User: The site on PTS sugar transporter subunit IIA, from an unclassified Luteococcus, mixes greasy side chains with acidic and basic ones. How can a nanobody cover such a surface without stranding a charge away from water?

Target, possibly a single domain: MSTVQAPVAGTVRALPGVSDPVFAAEMVGSGAAVEPRPEKQQVTSPMDGTLVKVLPHAFIVHDGTAGVLVHIGINTVTLRGEGFDVLVEEKQQVTAGQPVVGWEPQVAVDHEMDTVVLVCQMETAPGAITPEGVDTEVEQGDPLFTTV

Starting nanobody: QVQLVESGGGLVQAGGSLRLSCAASGRTSSLWYMGWFRQAPGKEREFVAAINTVFGSTYYADSVKGRFTISRDNAKNTVYLQMNSLKPEDTAVYYCAASDSVSAIIREVSGYDYWGQGTQVTVSS

Here is the predicted structure of the unmutated complex.
């Protein structure tokens, strides 16, 4: 079991309230969301592990037993990297809090996209995770949930 | 972009086996799912099987579960559909599909962004 830390500062939300119905139904996995602050920022790894997938808008860190997806915004794959600056390489080892992607949220806002950052333990059943502090503020690195 | 090319279709007797291949090229690192759909004459394109490109998790339509196996090779740019115990009802054009969305609705045509040309499978009785 690993502590999953907030990859961005912001307001914690439960997944069922997010605008993408597949994420909201927790069909990608259970977890949490963070409504980020609007400034240019770095999105960090939520835990120690290996970056098994790295894209401009999303990455997965895997600790040997659990894979955690960080997905930056909704529909942001269609930006094809605009507004994102990948700082790492796929298969690289990372520690919790290490910067992974530089991000300008305004680019998503300009395309009328939701900027919410989704943090899901992949291949977990809906409701498997109860996030900490729903509707409260977190700083980057604060605990969000524990892997199951 | 991503290009998908199917191969391995043909004519086979009921109870026989075929192995379909789908080679992906282009920006394949963006893919989250690859899968197979099929379309029989006069019918809509229907889901057959899918595989997650990162974790290898597999998904099947009820009609093929236990008979078909989807797999991915070590290069991870090619997926296979091993079709065993084939029935005349399996006769269709089989399409390879791929999605660059982690939140794809994997059992629906709308969940996929890239499609192959299709390969004919004919099962004679």
């Amino acid at each position: 079991m690993s502590t999953v830390q907030a990859p961005v500062a912001g307001t914690v939300r439960a997944l069922p309230g997010v605008s993408d119905p597949v994420f909201a139904a927790e069909m990608v996995g259970s977890g949490a969301a963070v409504e980020p602050r609007p400034e240019k920022q770095q999105v960090t790894s939520p835990m120690d592990g290996t970056l098994v997938k790295v894209l401009p808008h999303a990455f997965i860190v895997h600790d040997g037993t659990a894979g955690v997806l960080v997905h930056i915004g909704i529909n942001t794959v269609t930006l094809r990297g605009e507004g994102f600056d990948v700082l790492v390489e796929e298969k690289q080892q990372v520690t919790a809090g290490q910067p992974v992607v530089g991000w300008e949220p305004q680019v998503a806002v300009d395309h009328e996209m939701d900027t919410v950052v989704l943090v899901c333990q992949m291949e977990t059943a809906p409701g498997a995770i109860t996030p900490e502090g729903v509707d409260t503020e977190v700083e980057q690195g604060d605990p969000l949930f524990t892997t199951v | 972009q991503v290009q998908l090319v199917e191969s391995g279709g043909g004519l086979v007797q009921a109870g026989g086996s075929l192995r379909l291949s789908c080679a992906a090229s282009g920006r394949t690192s963006s893919l989250w799912y690859m899968g197979w759909f099929r379309q029989a004459p006069g019918k809509e394109r229907e889901f057959v099987a899918a595989i997650n490109t990162v974790f290898g998790s597999t998904y099947y339509a009820d009609s093929v579960k236990g008979r078909f196996t989807i797999s991915r090779d070590n290069a991870k740019n090619t997926v296979y559909l091993q079709m065993n115990s084939l029935k005349p009802e399996d006769t269709a054009v089989y399409y390879c599909a791929a999605s660059d969305s982690v939140s794809a609705i994997i059992r629906e045509v709308s969940g996929y962004d890239y499609w192959g040309q299709g390969t004919q499978v004919t099962v004679s009785s």

Advisor: Swapping nanobody residues offers clues. Nothing here is measured; every structure and outcome is a computed prediction. Numbering runs sequentially along each chain, without an antibody scheme. Each variant is compared with the reference, the best design so far.

User: Summarise the binding consequence of W32L with V54D.

Advisor: Greatly reduced binding is predicted. In CDR1, Trp32 lies against the target's Lys53, Leu55, Ile60 and Leu69, while Val54 in CDR2 touches target Lys53. The variant has no reliable placement. Leucine offers less surface than tryptophan and aspartate is costly to bury, so either swap could be responsible.

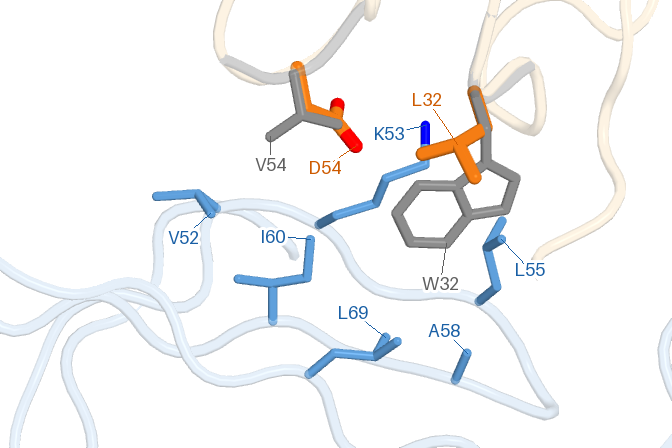
W32L and V54D laid onto the earlier design's pose near target Lys53, Leu55, Ile60 and Leu69, with old side chains gray, new ones orange and target residues blue. The close-ups each come from a single predicted structure, whose polar contacts are dashed; the text counts only contacts that most of the models share.

User: Describe the change in predicted affinity from W32D with V54Y.

Advisor: Predicted affinity falls sharply, and the docking is again uncertain. Aspartate puts a charge where the ring covers mostly nonpolar target surface, and tyrosine may crowd valine's space. Both variants lose Trp32, which suggests it matters, but neither isolates it.

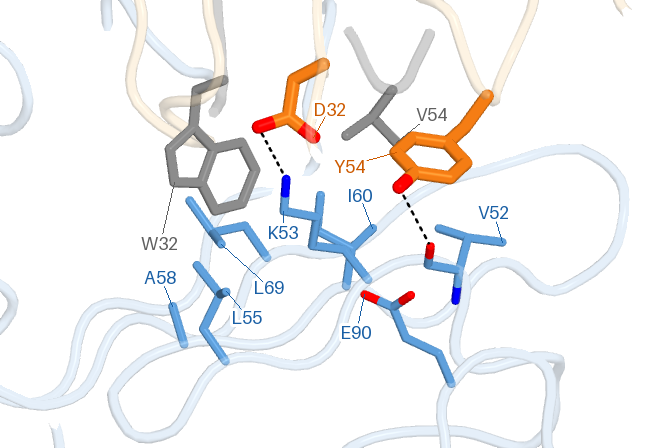
W32D and V54Y near target Lys53, Leu55, Ile60 and Leu69.

User: Might S30W be expected to bind more poorly?

Advisor: No; it should bind far better, according to the prediction. Ser30 in CDR1 only grazes target Lys53 and Leu55, whereas tryptophan spreads across the target's Leu55, Pro56, His57, Val77 and Arg80. Its broad ring probably buries surface that serine cannot reach. This variant becomes the reference.

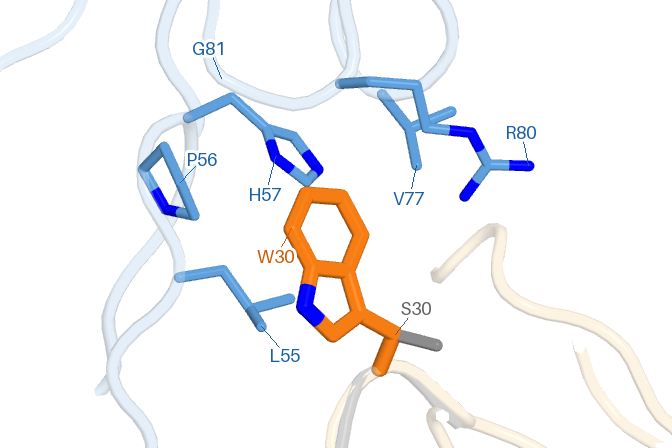
S30W beside target Leu55, Pro56, His57, Val77 and Arg80.

User: What does D100T mean for binding?

Advisor: Reduced binding is expected. Asp100 in CDR3 rests on target Val77 and forms a salt bridge with target Arg80. Neutral threonine loses the bridge and only brushes the valine, so the missing charge is a plausible cause. Asp100 stays.

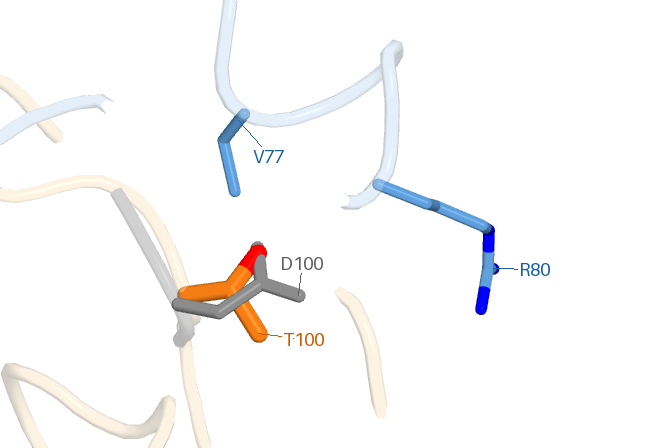
D100T beside target Val77 and Arg80.

User: How does predicted affinity respond to F55V with V102P?

Advisor: Predicted affinity drops steeply. Phe55 in CDR2 contacts the target's Ile60, Met122 and Glu123, and Val102 in CDR3 sits on target Phe23 and Leu69. No trustworthy complex emerges for the variant. Valine may be too short at 55, or proline may distort CDR3.

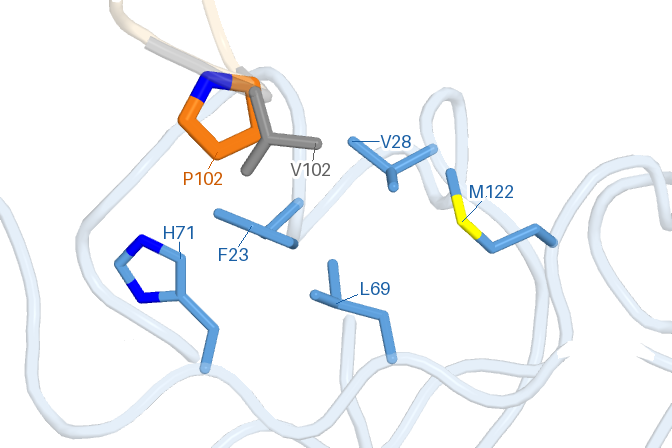
V102P near target Phe23, Leu69 and His71.

User: Might N52L with S103N weaken binding?

Advisor: No; stronger binding is predicted, and this becomes the reference. Asn52 in CDR2 has no consistent partner, while leucine lightly touches target Met122. In CDR3, Asn103 keeps serine's hydrogen bond to target Asp20 and its packing on target Val22 and Phe23, and also presses against that aspartate. The nanobody's Val54 gains contact with target Ile60. A snugger fit seems likely, though neither swap can take sole credit.

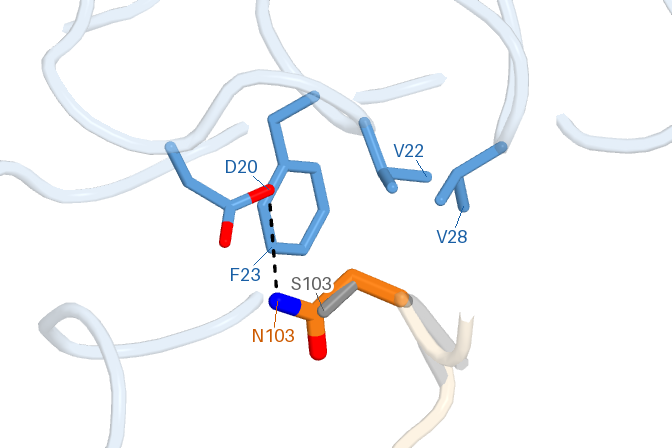
S103N beside target Asp20, Val22 and Phe23.

User: Summarise the effect of N103G.

Advisor: Much weaker binding is predicted. Glycine gives up the hydrogen bond to target Asp20 and the packing around it, leaving faint contact with target Val22 and Val28. Serine and asparagine can both donate a hydrogen bond while covering neighbouring surface, which appears to suit this spot. Asn103 stays.

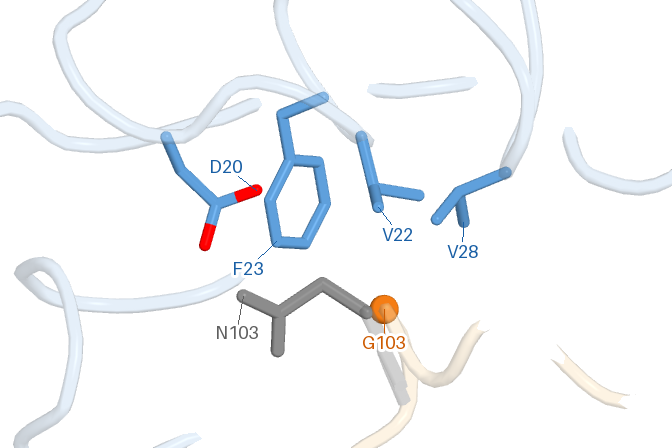
N103G near target Asp20, Val22, Phe23 and Val28.

User: Describe what V102T does to predicted affinity.

Advisor: Predicted affinity falls a long way. Threonine is about valine's size, but it leaves the target's Phe23 and Leu69 to lean on target His71 and hydrogen-bond with it. The new bond apparently cannot repay the lost nonpolar packing, so Val102 stays.

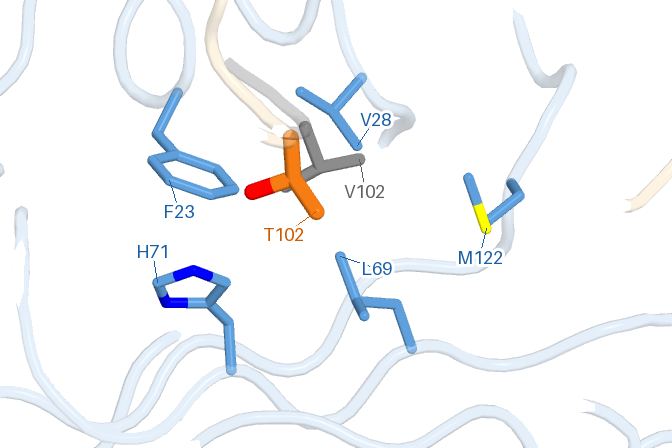
V102T among target Phe23, Leu69 and His71.

User: Would R27K with L31F be expected to bind more poorly?

Advisor: Yes, poorer binding is expected. In CDR1, Arg27 skims target Arg80 and the Leu31 backbone hydrogen-bonds to target Lys53; neither replacement holds a lasting contact. The nanobody's Ser29 also loses its backbone bond to that lysine, and Trp30 trades target Pro56 and His57 for Lys53. The loop seems to shift, at a cost that new packing between the nanobody's Ile105 and target Val22 does not offset.

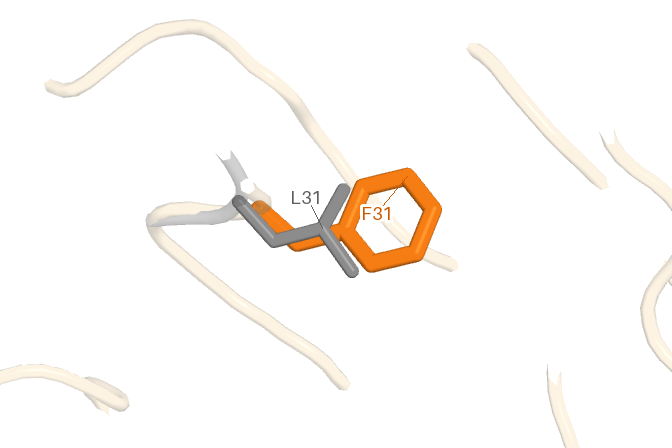
L31F, with no target residue close enough to be drawn.

User: What is the binding consequence of S29D with V102H?

Advisor: Strongly reduced binding is predicted, with no dependable binding geometry. Aspartate adds a charge where Ser29 bonds to target Lys53 through its backbone. Histidine brings a larger, polar ring to the target's Phe23 and Leu69. That fits the threonine result at 102, but the swaps' effects cannot be separated.

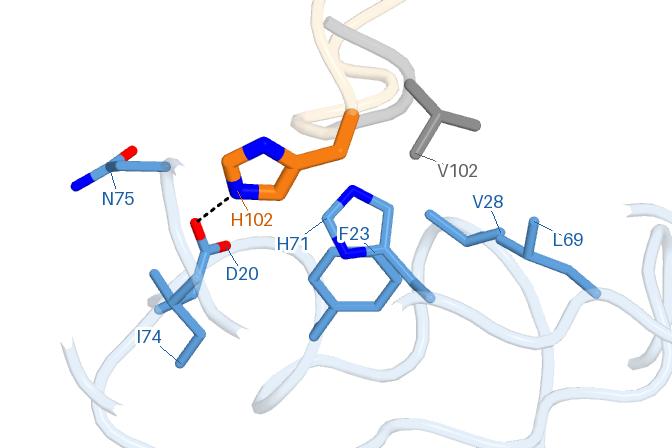
V102H near target Phe23, Leu69 and His71.

User: Which way does predicted affinity move with V54H and D100N?

Advisor: Predicted affinity declines sharply, and the nanobody's position is unresolved. Val54 nestles against target Lys53 and Ile60, where histidine may be too bulky or polar. Asp100 touches target Val77, and asparagine keeps its shape but removes its charge. Either could contribute.

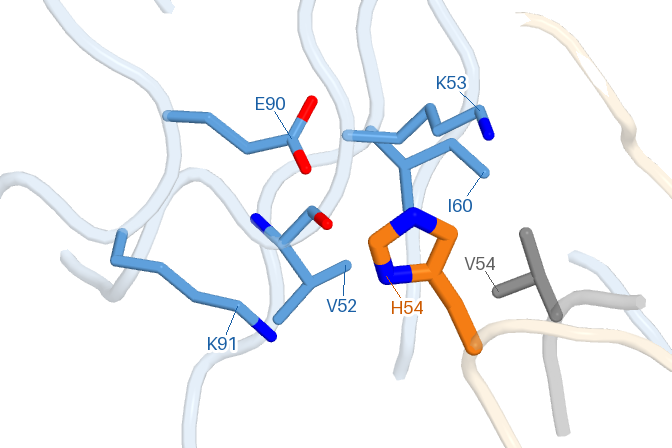
V54H near target Val52, Lys53 and Ile60.

User: Might F55L with D100E bind more poorly?

Advisor: No; the prediction is that it binds better, making it the reference. At nanobody position 55, leucine keeps target Met122 and Glu123 but gives up phenylalanine's contacts with target Val52, Ile60 and His62. Glu100 forms a salt bridge with target Arg80, where Asp100 in the preceding reference only touches target Val77.

Elsewhere in the nanobody, Val54 moves from target Ile60 to Val52, Ser57 settles against target Glu123, and Val102 loses target Phe23. Glutamate's longer reach may outweigh the lost packing, but neither swap is tested alone.

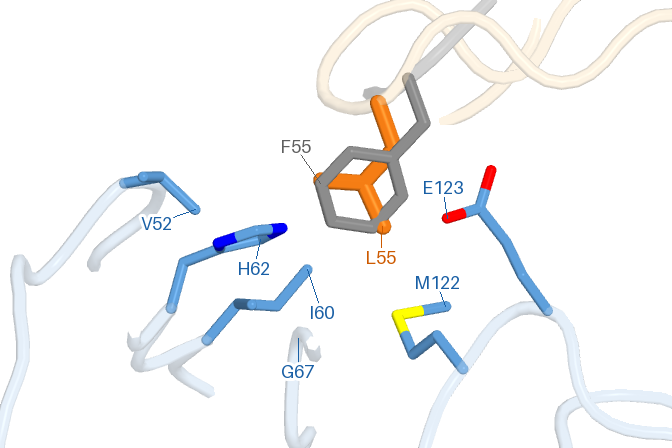
F55L near target Val52, Ile60, His62, Met122 and Glu123.

User: Summarise the consequence of V102P with I105N.

Advisor: Far weaker binding is expected. Pro102 retains valine's contact with target Leu69 and adds target His71. Residue 105 in CDR3 just skims target Val22 before and after, and the nanobody's Leu52 gains packing on target Met122. These contacts do not explain the loss; proline may strain the loop.

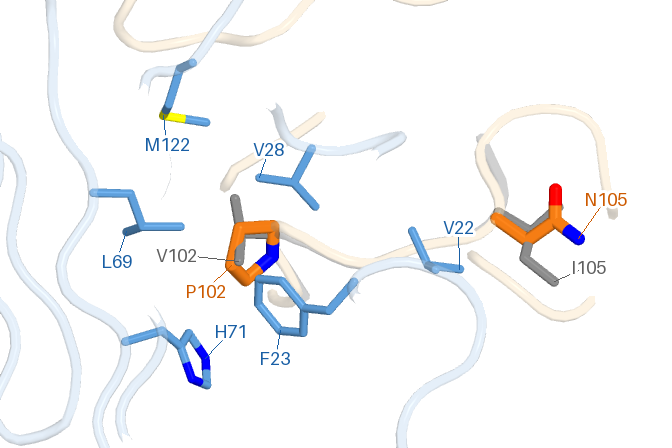
V102P and I105N near target Val22, Phe23, Leu69 and His71.

User: Describe the change in predicted affinity from R27S with L31F.

Advisor: Predicted affinity falls steeply. Ser27 sheds Arg27's like-charge encounter with target Arg80, but also its packing there. The backbone bonds from nanobody residues 29 and 31 to target Lys53 vanish, and Trp30 again leaves target Pro56 and His57 for Lys53. The nanobody's Leu52 and Val54 gain packing on target Met122 and Ile60 respectively, without rescuing it. Phe31 is a suspect in this recurring shift, though both variants also replace Arg27.

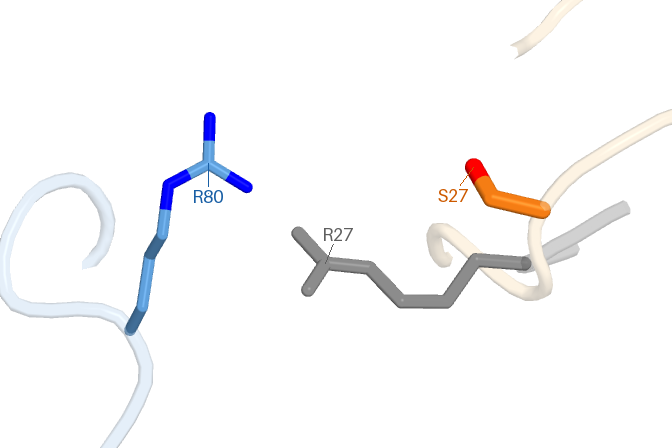
R27S beside target Arg80.

User: Is S57D expected to bind more poorly?

Advisor: Yes, much poorer binding is expected. Ser57 in CDR2 touches and hydrogen-bonds to target Glu123. With aspartate the nanobody docks differently, and residue 57 lands on target Leu55. Replacing a hydrogen-bond donor with a negative charge probably repels the glutamate.

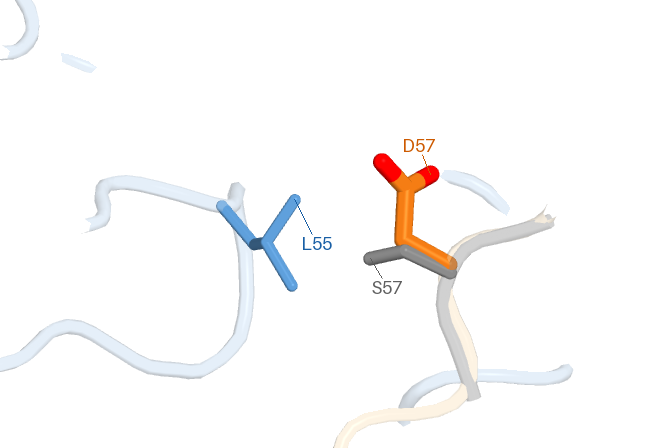
S57D near target Leu55, with the old binder laid onto the new pose.

User: Which design is best overall?

Advisor: The one carrying S30W, N52L, F55L, D100E and S103N. It is predicted to bind far better than the start, and its modelled interface is confident.

Final nanobody: QVQLVESGGGLVQAGGSLRLSCAASGRTSWLWYMGWFRQAPGKEREFVAAILTVLGSTYYADSVKGRFTISRDNAKNTVYLQMNSLKPEDTAVYYCAASESVNAIIREVSGYDYWGQGTQVTVSS

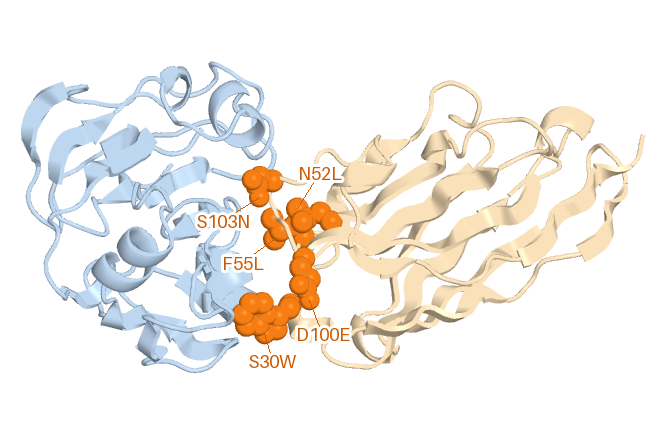
The whole final complex, with the target pale blue, the binder pale orange and side chains that differ from the start as orange spheres.

User: What does this target want from a binder?

Advisor: The predictions favor broad aromatic cover from CDR1: Trp30 over the target's Leu55, Pro56, His57, Val77 and Arg80 and, less directly tested, Trp32 over target Leu55, Ile60 and Leu69. They also favor a loop shape that keeps the backbone of residues 29 and 31 bonded to target Lys53.

The best design pairs nonpolar side chains at 52, 54 and 55 with a compact valine at 102 against target Leu69. Around these, the predictions favor an acid at 100 for target Arg80, and neutral hydrogen-bond donors at 57 and 103 for target Glu123 and Asp20.

They argue against an acid at 57, glycine at 103, and threonine at 100 or 102. Proline or histidine at 102, phenylalanine at 31 and replacements for Trp32 or Val54 also look unfavorable, though that evidence comes only from paired swaps.